Reading the interface between an antibody Fv and a DUF3892 protein

The target is a bacterial DUF3892 domain-containing protein. Its site is built around a helix, the lysine-rich loop that follows it, and the strands alongside.

The target sequence is: MAIRITCINKDNGFHENPNLAITHLGWIGEDGNTGKSTRLEIYNWIKNKKGEAYVADIYGNRAKVITAETYNGTQYLKTEADHSTKNNLLSLPECN

The binder is an antibody Fv, with a heavy chain (HC) and a light chain (LC), and it starts as: VH: EVTLKESGPALVKPTQTLTLTCTFSGFSIGTSGVDAGWIRQPPGKALEWLANIYFFGLKGYNPSLKNRLTISKDTSKNQVVLTMTNMDPVDTATYYCARLIDYAFAVWGQGTMVTVSS VL: DIQMTQSPSSLSASVGDRVTITCLASEDIKNRLAWYQQKPGKAPKLLIYAASTLQSGVPSRFSGSGSGTDYTLTISSLQPEDFATYYCQQYWSQTDTFGGGTKVEIK

Computed backbone of the complex, before any changes:
Amino acid sequence: MAIRITCINKDNGFHENPNLAITHLGWIGEDGNTGKSTRLEIYNWIKNKKGEAYVADIYGNRAKVITAETYNGTQYLKTEADHSTKNNLLSLPECN
Amino acid sequence: EVTLKESGPALVKPTQTLTLTCTFSGFSIGTSGVDAGWIRQPPGKALEWLANIYFFGLKGYNPSLKNRLTISKDTSKNQVVLTMTNMDPVDTATYYCARLIDYAFAVWGQGTMVTVSS
Amino acid sequence: DIQMTQSPSSLSASVGDRVTITCLASEDIKNRLAWYQQKPGKAPKLLIYAASTLQSGVPSRFSGSGSGTDYTLTISSLQPEDFATYYCQQYWSQTDTFGGGTKVEIK
């Protein structure tokens, strides 16, 4: 089962890695169920429960959301590398 | 101490819809993050996972039963609810709810026996 | 789905025996494996999670080991209260699956 990430919330902190600013992610499941979760909740679900998440554009192109850690061990989320920036997490609108 | 108790009908006729509730005691599922699941066990047989609901609203279902199952929370009643449609005699089992901690089933209810027969 | 093959399906043992139960997964489950004990007429009880981490309140004679696809529950010295059915369960995938169970009986 996969979720589509639809929006993010950011903190006002300085981050050398801008993905670390993401505090919450809004999502929609395959059944139409929606939610908003913290970065760490989504991280742990992907990392520890084989969770699947993606971002998508209006044409249905997808980029997979994956887990990552900073050098210092801070856990965060990013899209898998590709040649397109359209589907990265940071280009998503703010959650309400 | 956190405890769970299943409730629902002991007898269901074939084709009917089963609704089971899991009532949590010892903490609030609305203000505390809770992950919960349902597992069944036919008499003399192995455990079979049915569904999970995570505190952030995500759900998972056993793929062989996906079209028949719905899991939800009712935070006002401190309950997790399972609905299973189109019951058949092969669905006769003890049904357990359980709380997940770190994705393992750490706390179980006592179970409720559901018999499906004419 | 990840299939879990548990063996043996039953065994007979005496108090004091060392007992081992194995569980084979159809693919690498990244140590996301739990062991449960179930006595007749009772709900299962979590013994071990993350393959080798003992749940609070579980006696130290229980241990879990293994990695990848191969996992083992060991009871170092069987006690009278340990006669039960044991289940492994993977929770790596989004679809949890249980092994078929191992009934441990008094010899």

Residues are numbered sequentially along each chain, not by an antibody scheme. At the start, CDR-H2 lies against the target's Met1, Trp27, Glu41 and Trp45, while CDR-H3 and the LC loops gather around the target's Asn48, Lys49 and Lys50. Every structure and binding effect here is a model's prediction, not an experimental finding. Each round mutates the best design so far, which we call the parent sequence.

Does LC R32H raise binding? It doesn't; it is predicted to lower it. In the parent sequence, this CDR-L1 arginine hydrogen bonds to the backbone of the target's Lys47, and it both hydrogen bonds to and rests against the target's Asn48. The histidine variant has no reliable modelled pose, so we can only infer that a short, mostly uncharged ring is a poor substitute for a long, flexible, positive side chain. Arginine stays.

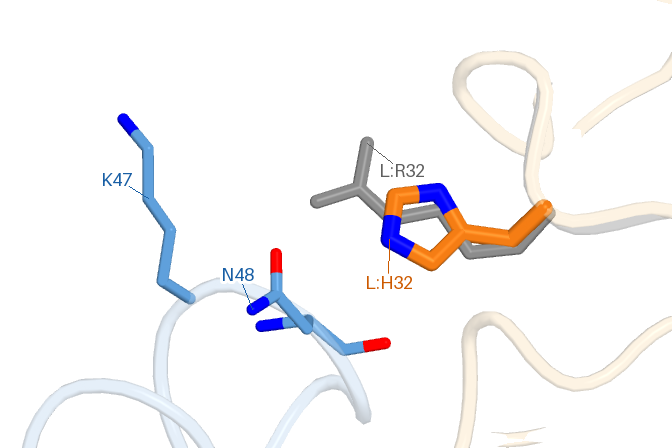
LC R32H is shown near the target's Lys47 and Asn48, with the variant laid onto the parent's pose, the old side chain gray, the new one orange and target residues blue. Dashes in these pictures mark polar contacts in a single prediction; some don't hold up in repeat predictions, and the text doesn't count them.

Is binding better after HC G60L, or not? Not better; the prediction is worse. HC Gly60, in CDR-H2, only grazes the target's Met1. Leucine adds a branched, greasy side chain where there was none, and the variant cannot be placed on the target with confidence. Plausibly this spot does not suit that shape or that lack of polarity. The mutation is dropped.

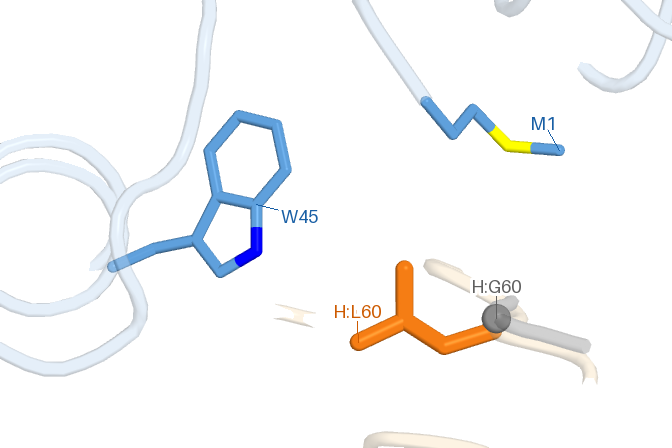
HC G60L is shown with the target's Met1 and Trp45.

Does HC Y103T compromise binding? Yes, predicted binding is badly compromised. HC Tyr103, in CDR-H3, lies against the target's Asn48 and Lys49, where the helix gives way to the loop. A tyrosine ring offers a broad face to an amide and to the carbon stem of a lysine. Threonine is probably too short to cover that surface, though there is no dependable pose to inspect. We keep the tyrosine.

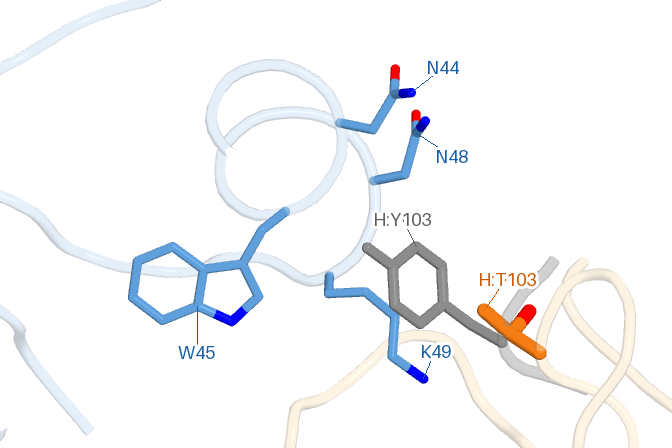
HC Y103T is shown with the target's Asn44, Trp45, Asn48 and Lys49.

Briefly, what does HC G57L do to binding? It impairs it, in the model. HC Gly57, in CDR-H2, uses its backbone to hydrogen bond to the target's Asn33. The leucine variant yields no trustworthy structure. One reading is that a bulky hydrocarbon has nothing to offer this polar neighbor and may disturb the loop that presents the backbone. The parent sequence stands.

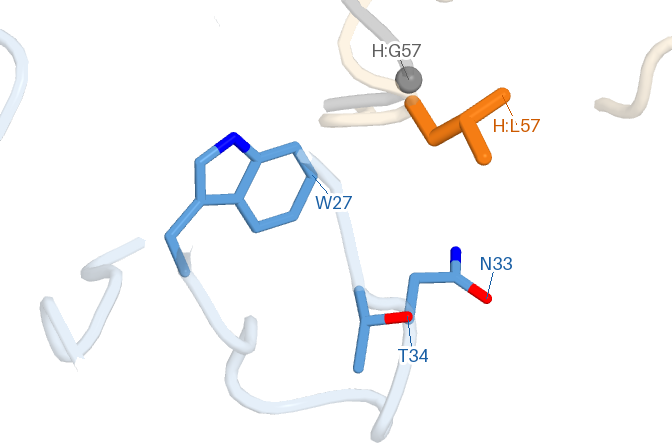
HC G57L is shown with the target's Trp27, Asn33 and Thr34.

Is binding to the target enhanced by LC R32K? Yes, it is predicted to be enhanced. Lysine keeps the hydrogen bond and the packing that arginine has with the target's Asn48, but gives up the bond to the Lys47 backbone. Elsewhere, HC Leu58 picks up contact with the target's Ile3. Unlike histidine, lysine preserves a long, positive side chain, which may be why it fits, although the local contacts do not explain why it beats arginine. LC R32K joins the parent sequence.

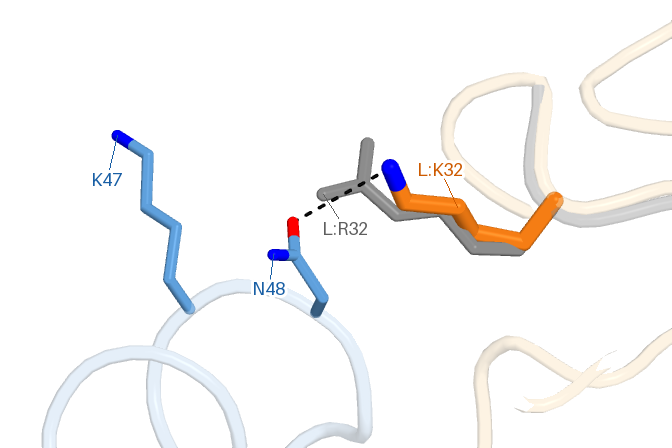
LC R32K is shown with the target's Lys47 and Asn48.

Would the HC L58I variant outcompete the parent sequence for the target? Plausibly not; they are modelled as evenly matched. HC Leu58, in CDR-H2, sits in a hydrophobic patch formed by the target's Met1, Ile3, Trp27 and Trp45. Isoleucine loses Met1 and holds the rest. The patch seems to care more about a greasy side chain of this size than about where it branches. With nothing gained, leucine remains.

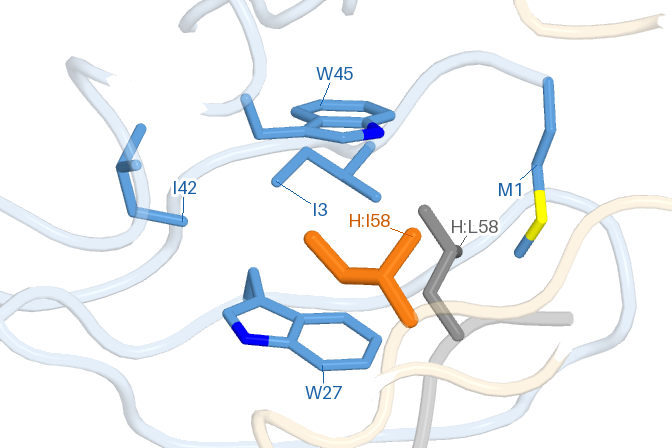
HC L58I is shown with the target's Met1, Ile3, Trp27, Ile42 and Trp45.

Does HC Y103L raise binding? It doesn't; it lowers predicted binding sharply. In the current parent sequence, HC Tyr103 touches the target's Trp45 as well as Asn48 and Lys49, whereas the leucine variant finds no convincing pose. Now that both a small polar residue and a larger hydrophobic one have fared poorly, we can infer a need for something particular to tyrosine, perhaps its flat ring, its reach or its hydroxyl. Tyrosine stays again.

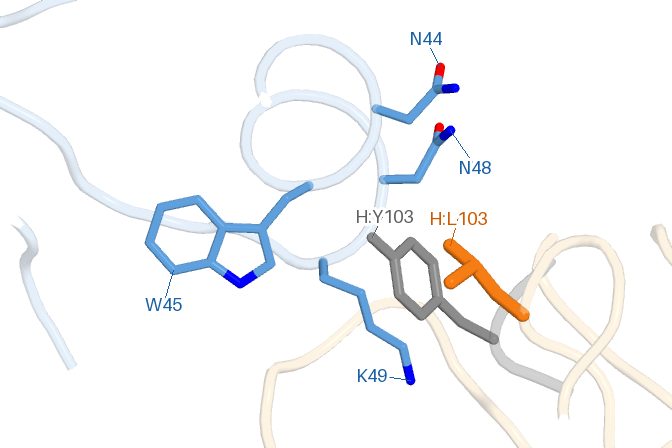
HC Y103L is shown with the target's Asn44, Trp45, Asn48 and Lys49.

Is binding better after HC F56W, or not? Better, yes, as computed. HC Phe56, in CDR-H2, rests on the target's Trp27 and Trp45 in the parent sequence. Tryptophan keeps both and also reaches the target's Ser37 and Glu41, while HC Leu58 lets go of the target's Ile3. The larger ring system probably spans the surface between strand and helix more completely. We carry HC F56W forward.

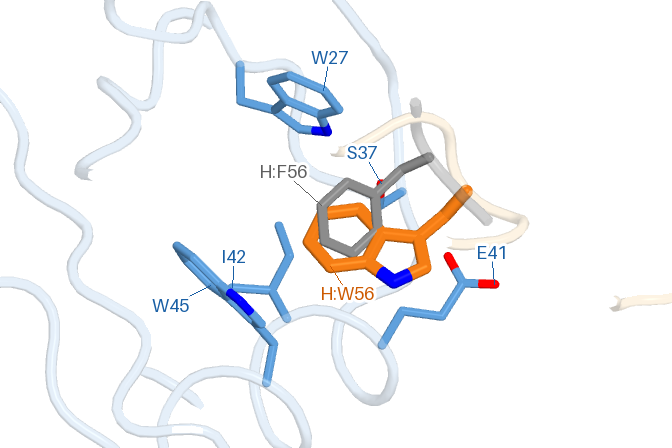
HC F56W is shown with the target's Trp27, Ser37, Glu41, Ile42 and Trp45.

Does LC Y91W compromise binding? Yes, and the predicted loss is large. LC Tyr91, in CDR-L3, hydrogen bonds to the target's Lys49 through its backbone. Tryptophan has the same backbone atoms, yet its variant cannot be positioned reliably. A side chain also helps set the shape of its loop, so the bulkier ring may push that backbone out of place. The parent sequence keeps its tyrosine.

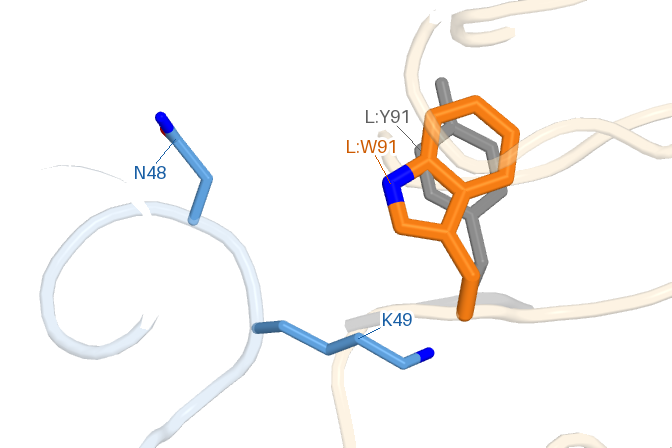
LC Y91W is shown with the target's Asn48 and Lys49.

What does HC F55Y do to binding? It improves it, by prediction. HC Phe55, in CDR-H2, leans on Glu41 of the target's helix. Tyrosine preserves that contact and adds a hydrogen bond to the same glutamate. The side chains differ only by a hydroxyl, a good donor to a carboxylate, so the new bond is the likely source of the gain. HC F55Y is kept.

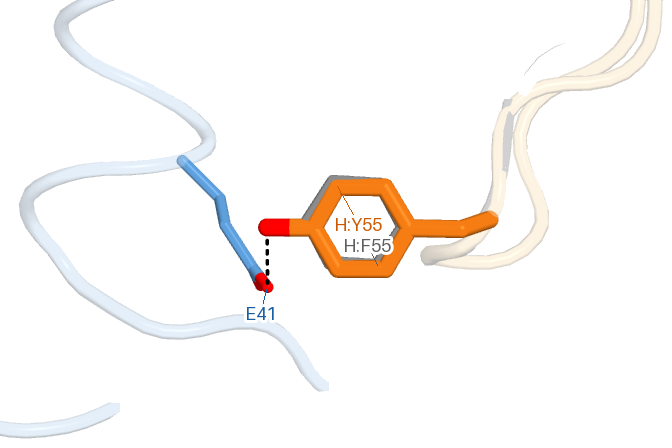
HC F55Y is shown with the target's Glu41.

Is binding to the target enhanced by LC W92E? No, it is predicted to be greatly diminished. LC Trp92, in CDR-L3, spreads across the target's Lys47, Asn48 and Lys50, and its backbone hydrogen bonds to the backbone of Lys50. An acid might seem a natural partner for lysines, but much of a lysine is hydrocarbon that can lie along an aromatic ring. The glutamate variant has no reliable pose, and the loss of that broad face is a likely cause. Tryptophan remains.

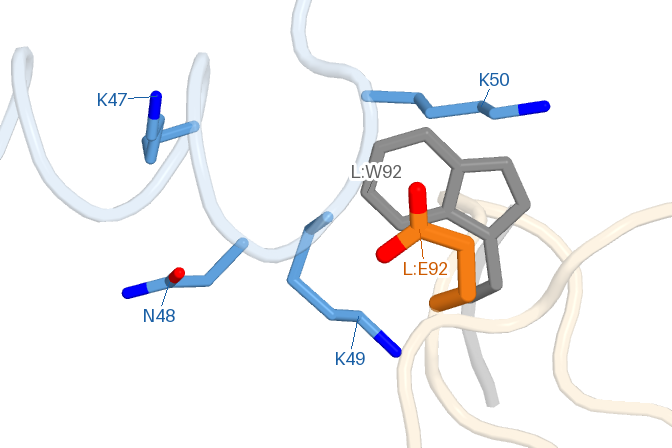
LC W92E is shown with the target's Lys47, Asn48, Lys49 and Lys50.

Would the HC A104V variant outcompete the parent sequence? Yes, the model suggests it would. Neither alanine nor valine at this CDR-H3 position makes lasting contact with the target, so the contacts do not explain the result. Valine might steady the loop that carries HC Tyr103, but that is conjecture. HC A104V enters the parent sequence.

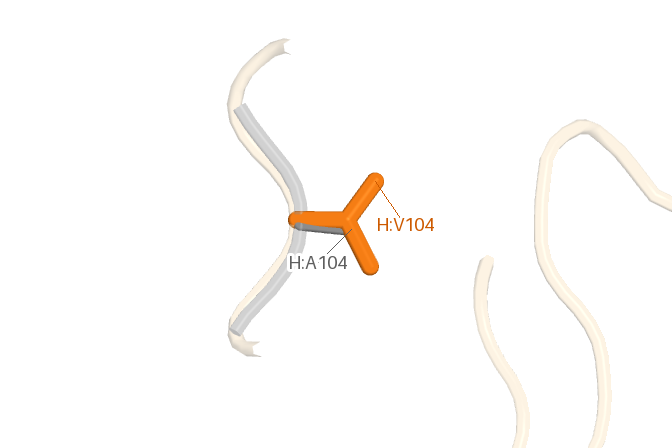
HC A104V is shown with no target residue close enough to be drawn.

Does LC W92D raise binding? It doesn't; computed binding falls. Aspartate forms a salt bridge with the target's Lys50, but gives up tryptophan's packing against Lys47, Asn48 and Lys50 and its backbone bond to Lys50. Elsewhere, HC Trp56 gains contact with the target's Ile42, and LC Lys32 bonds to the backbone of the target's Asn48. Meanwhile, HC Tyr103 loses a hydrogen bond to the target's Asn44, and LC Tyr91 loses its backbone bond to the target's Lys49. The setback is smaller than with glutamate, but both acids suggest that charge cannot replace the ring here. We keep the tryptophan.

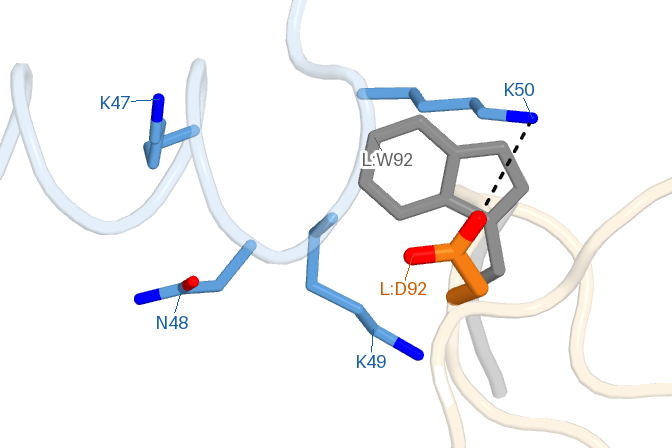
LC W92D is shown with the target's Lys47, Asn48, Lys49 and Lys50.

Is binding better after HC G57N, or not? Not better; the prediction is about the same. Asparagine retains glycine's backbone bond to the target's Asn33 and adds side-chain hydrogen bonds to Asn33 and to the backbone of Thr34. HC Trp56 also gains contact with the target's Ile42. So this position accepts a polar side chain more readily than leucine, but the new bonds may only repay the cost of taking those groups out of water. Glycine stays.

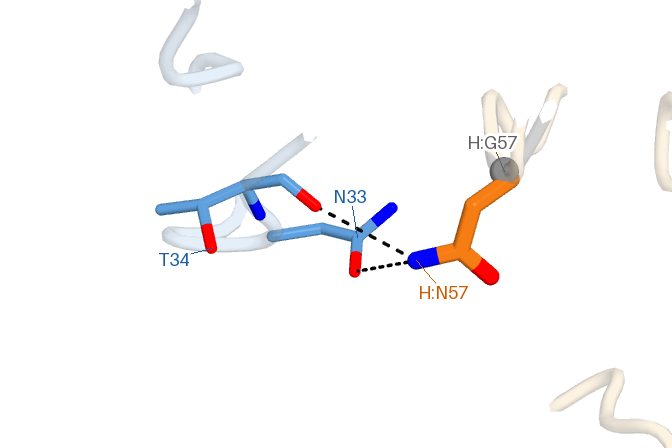
HC G57N is shown with the target's Asn33 and Thr34.

Does HC G33K + G60E compromise binding? It doesn't; it is predicted to strengthen it. HC position 33, in CDR-H1, has no persistent target contact as either glycine or lysine. HC Gly60 has none in the parent sequence either, but glutamate there hydrogen bonds to the target's Trp45, something leucine could not do with its side chain. Elsewhere, LC Lys32 stops packing against the target's Asn48, and LC Trp92 loses its backbone bond to the target's Lys50. The bond to Trp45 is a tempting explanation, but the mutations arrive together, so neither can take the credit alone. Both are carried forward.

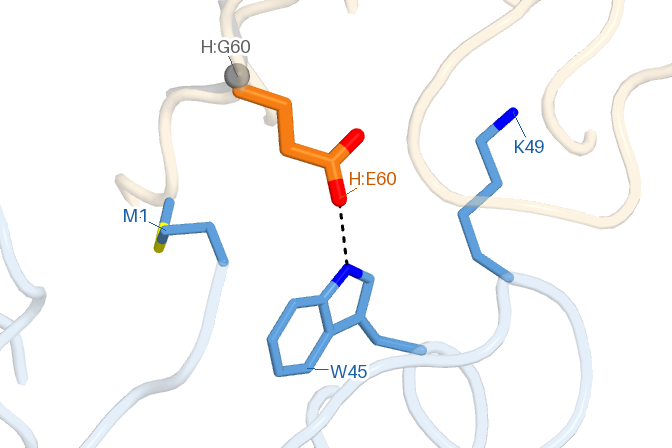
HC G60E is shown with the target's Met1, Trp45 and Lys49.

That variant is the best design of the series. It combines LC R32K with HC G33K + F55Y + F56W + G60E + A104V, its interface is modelled with confidence, and it is predicted to bind far better than the start.

Its sequence is: VH: EVTLKESGPALVKPTQTLTLTCTFSGFSIGTSKVDAGWIRQPPGKALEWLANIYYWGLKEYNPSLKNRLTISKDTSKNQVVLTMTNMDPVDTATYYCARLIDYVFAVWGQGTMVTVSS VL: DIQMTQSPSSLSASVGDRVTITCLASEDIKNKLAWYQQKPGKAPKLLIYAASTLQSGVPSRFSGSGSGTDYTLTISSLQPEDFATYYCQQYWSQTDTFGGGTKVEIK

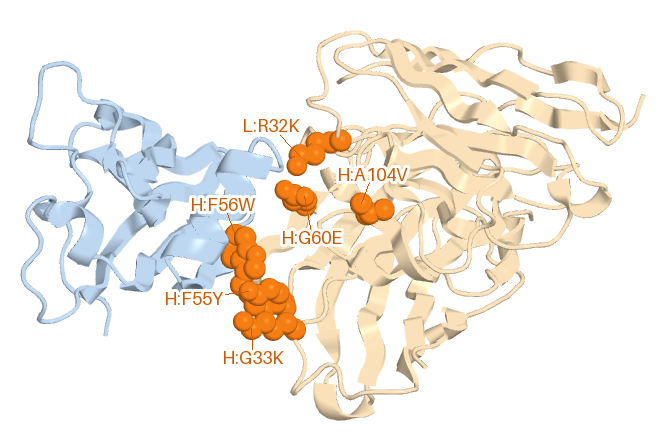
The whole final complex is shown with the target pale blue, the binder pale orange and the side chains that differ from the start as orange spheres.

So what does this target want from a binder? Around its Trp27 and Trp45, the predictions favor a large aromatic at HC 56, tryptophan over phenylalanine, and a medium-sized hydrophobic residue at HC 58, either leucine or isoleucine. Beside them, they favor tyrosine at HC 55 to bond to the target's Glu41, and glycine or asparagine at HC 57 next to the target's Asn33. HC Glu60 reaches the target's Trp45, but is supported only as a pair with HC Lys33.

Where the target's helix runs into its loop, the predictions favor the broad rings of HC Tyr103 and LC Trp92, lying across the target's Asn48, Lys49 and Lys50. The backbone of LC Tyr91, Ser93 and Gln94 bonds to the target's Lys49, while LC Asp96 and LC Glu27 form salt bridges with the target's Lys49 and Lys50 respectively, though no round tests those acids. Lysine at LC 32 and valine at HC 104 are also favored, for reasons the contacts leave open.

The changes to avoid, by these predictions, are threonine or leucine at HC 103, an acid at LC 92, tryptophan at LC 91, histidine at LC 32, and leucine at HC 57 or HC 60. Even on this lysine-rich site, the favored design keeps its aromatic packing and places its polar contacts around it.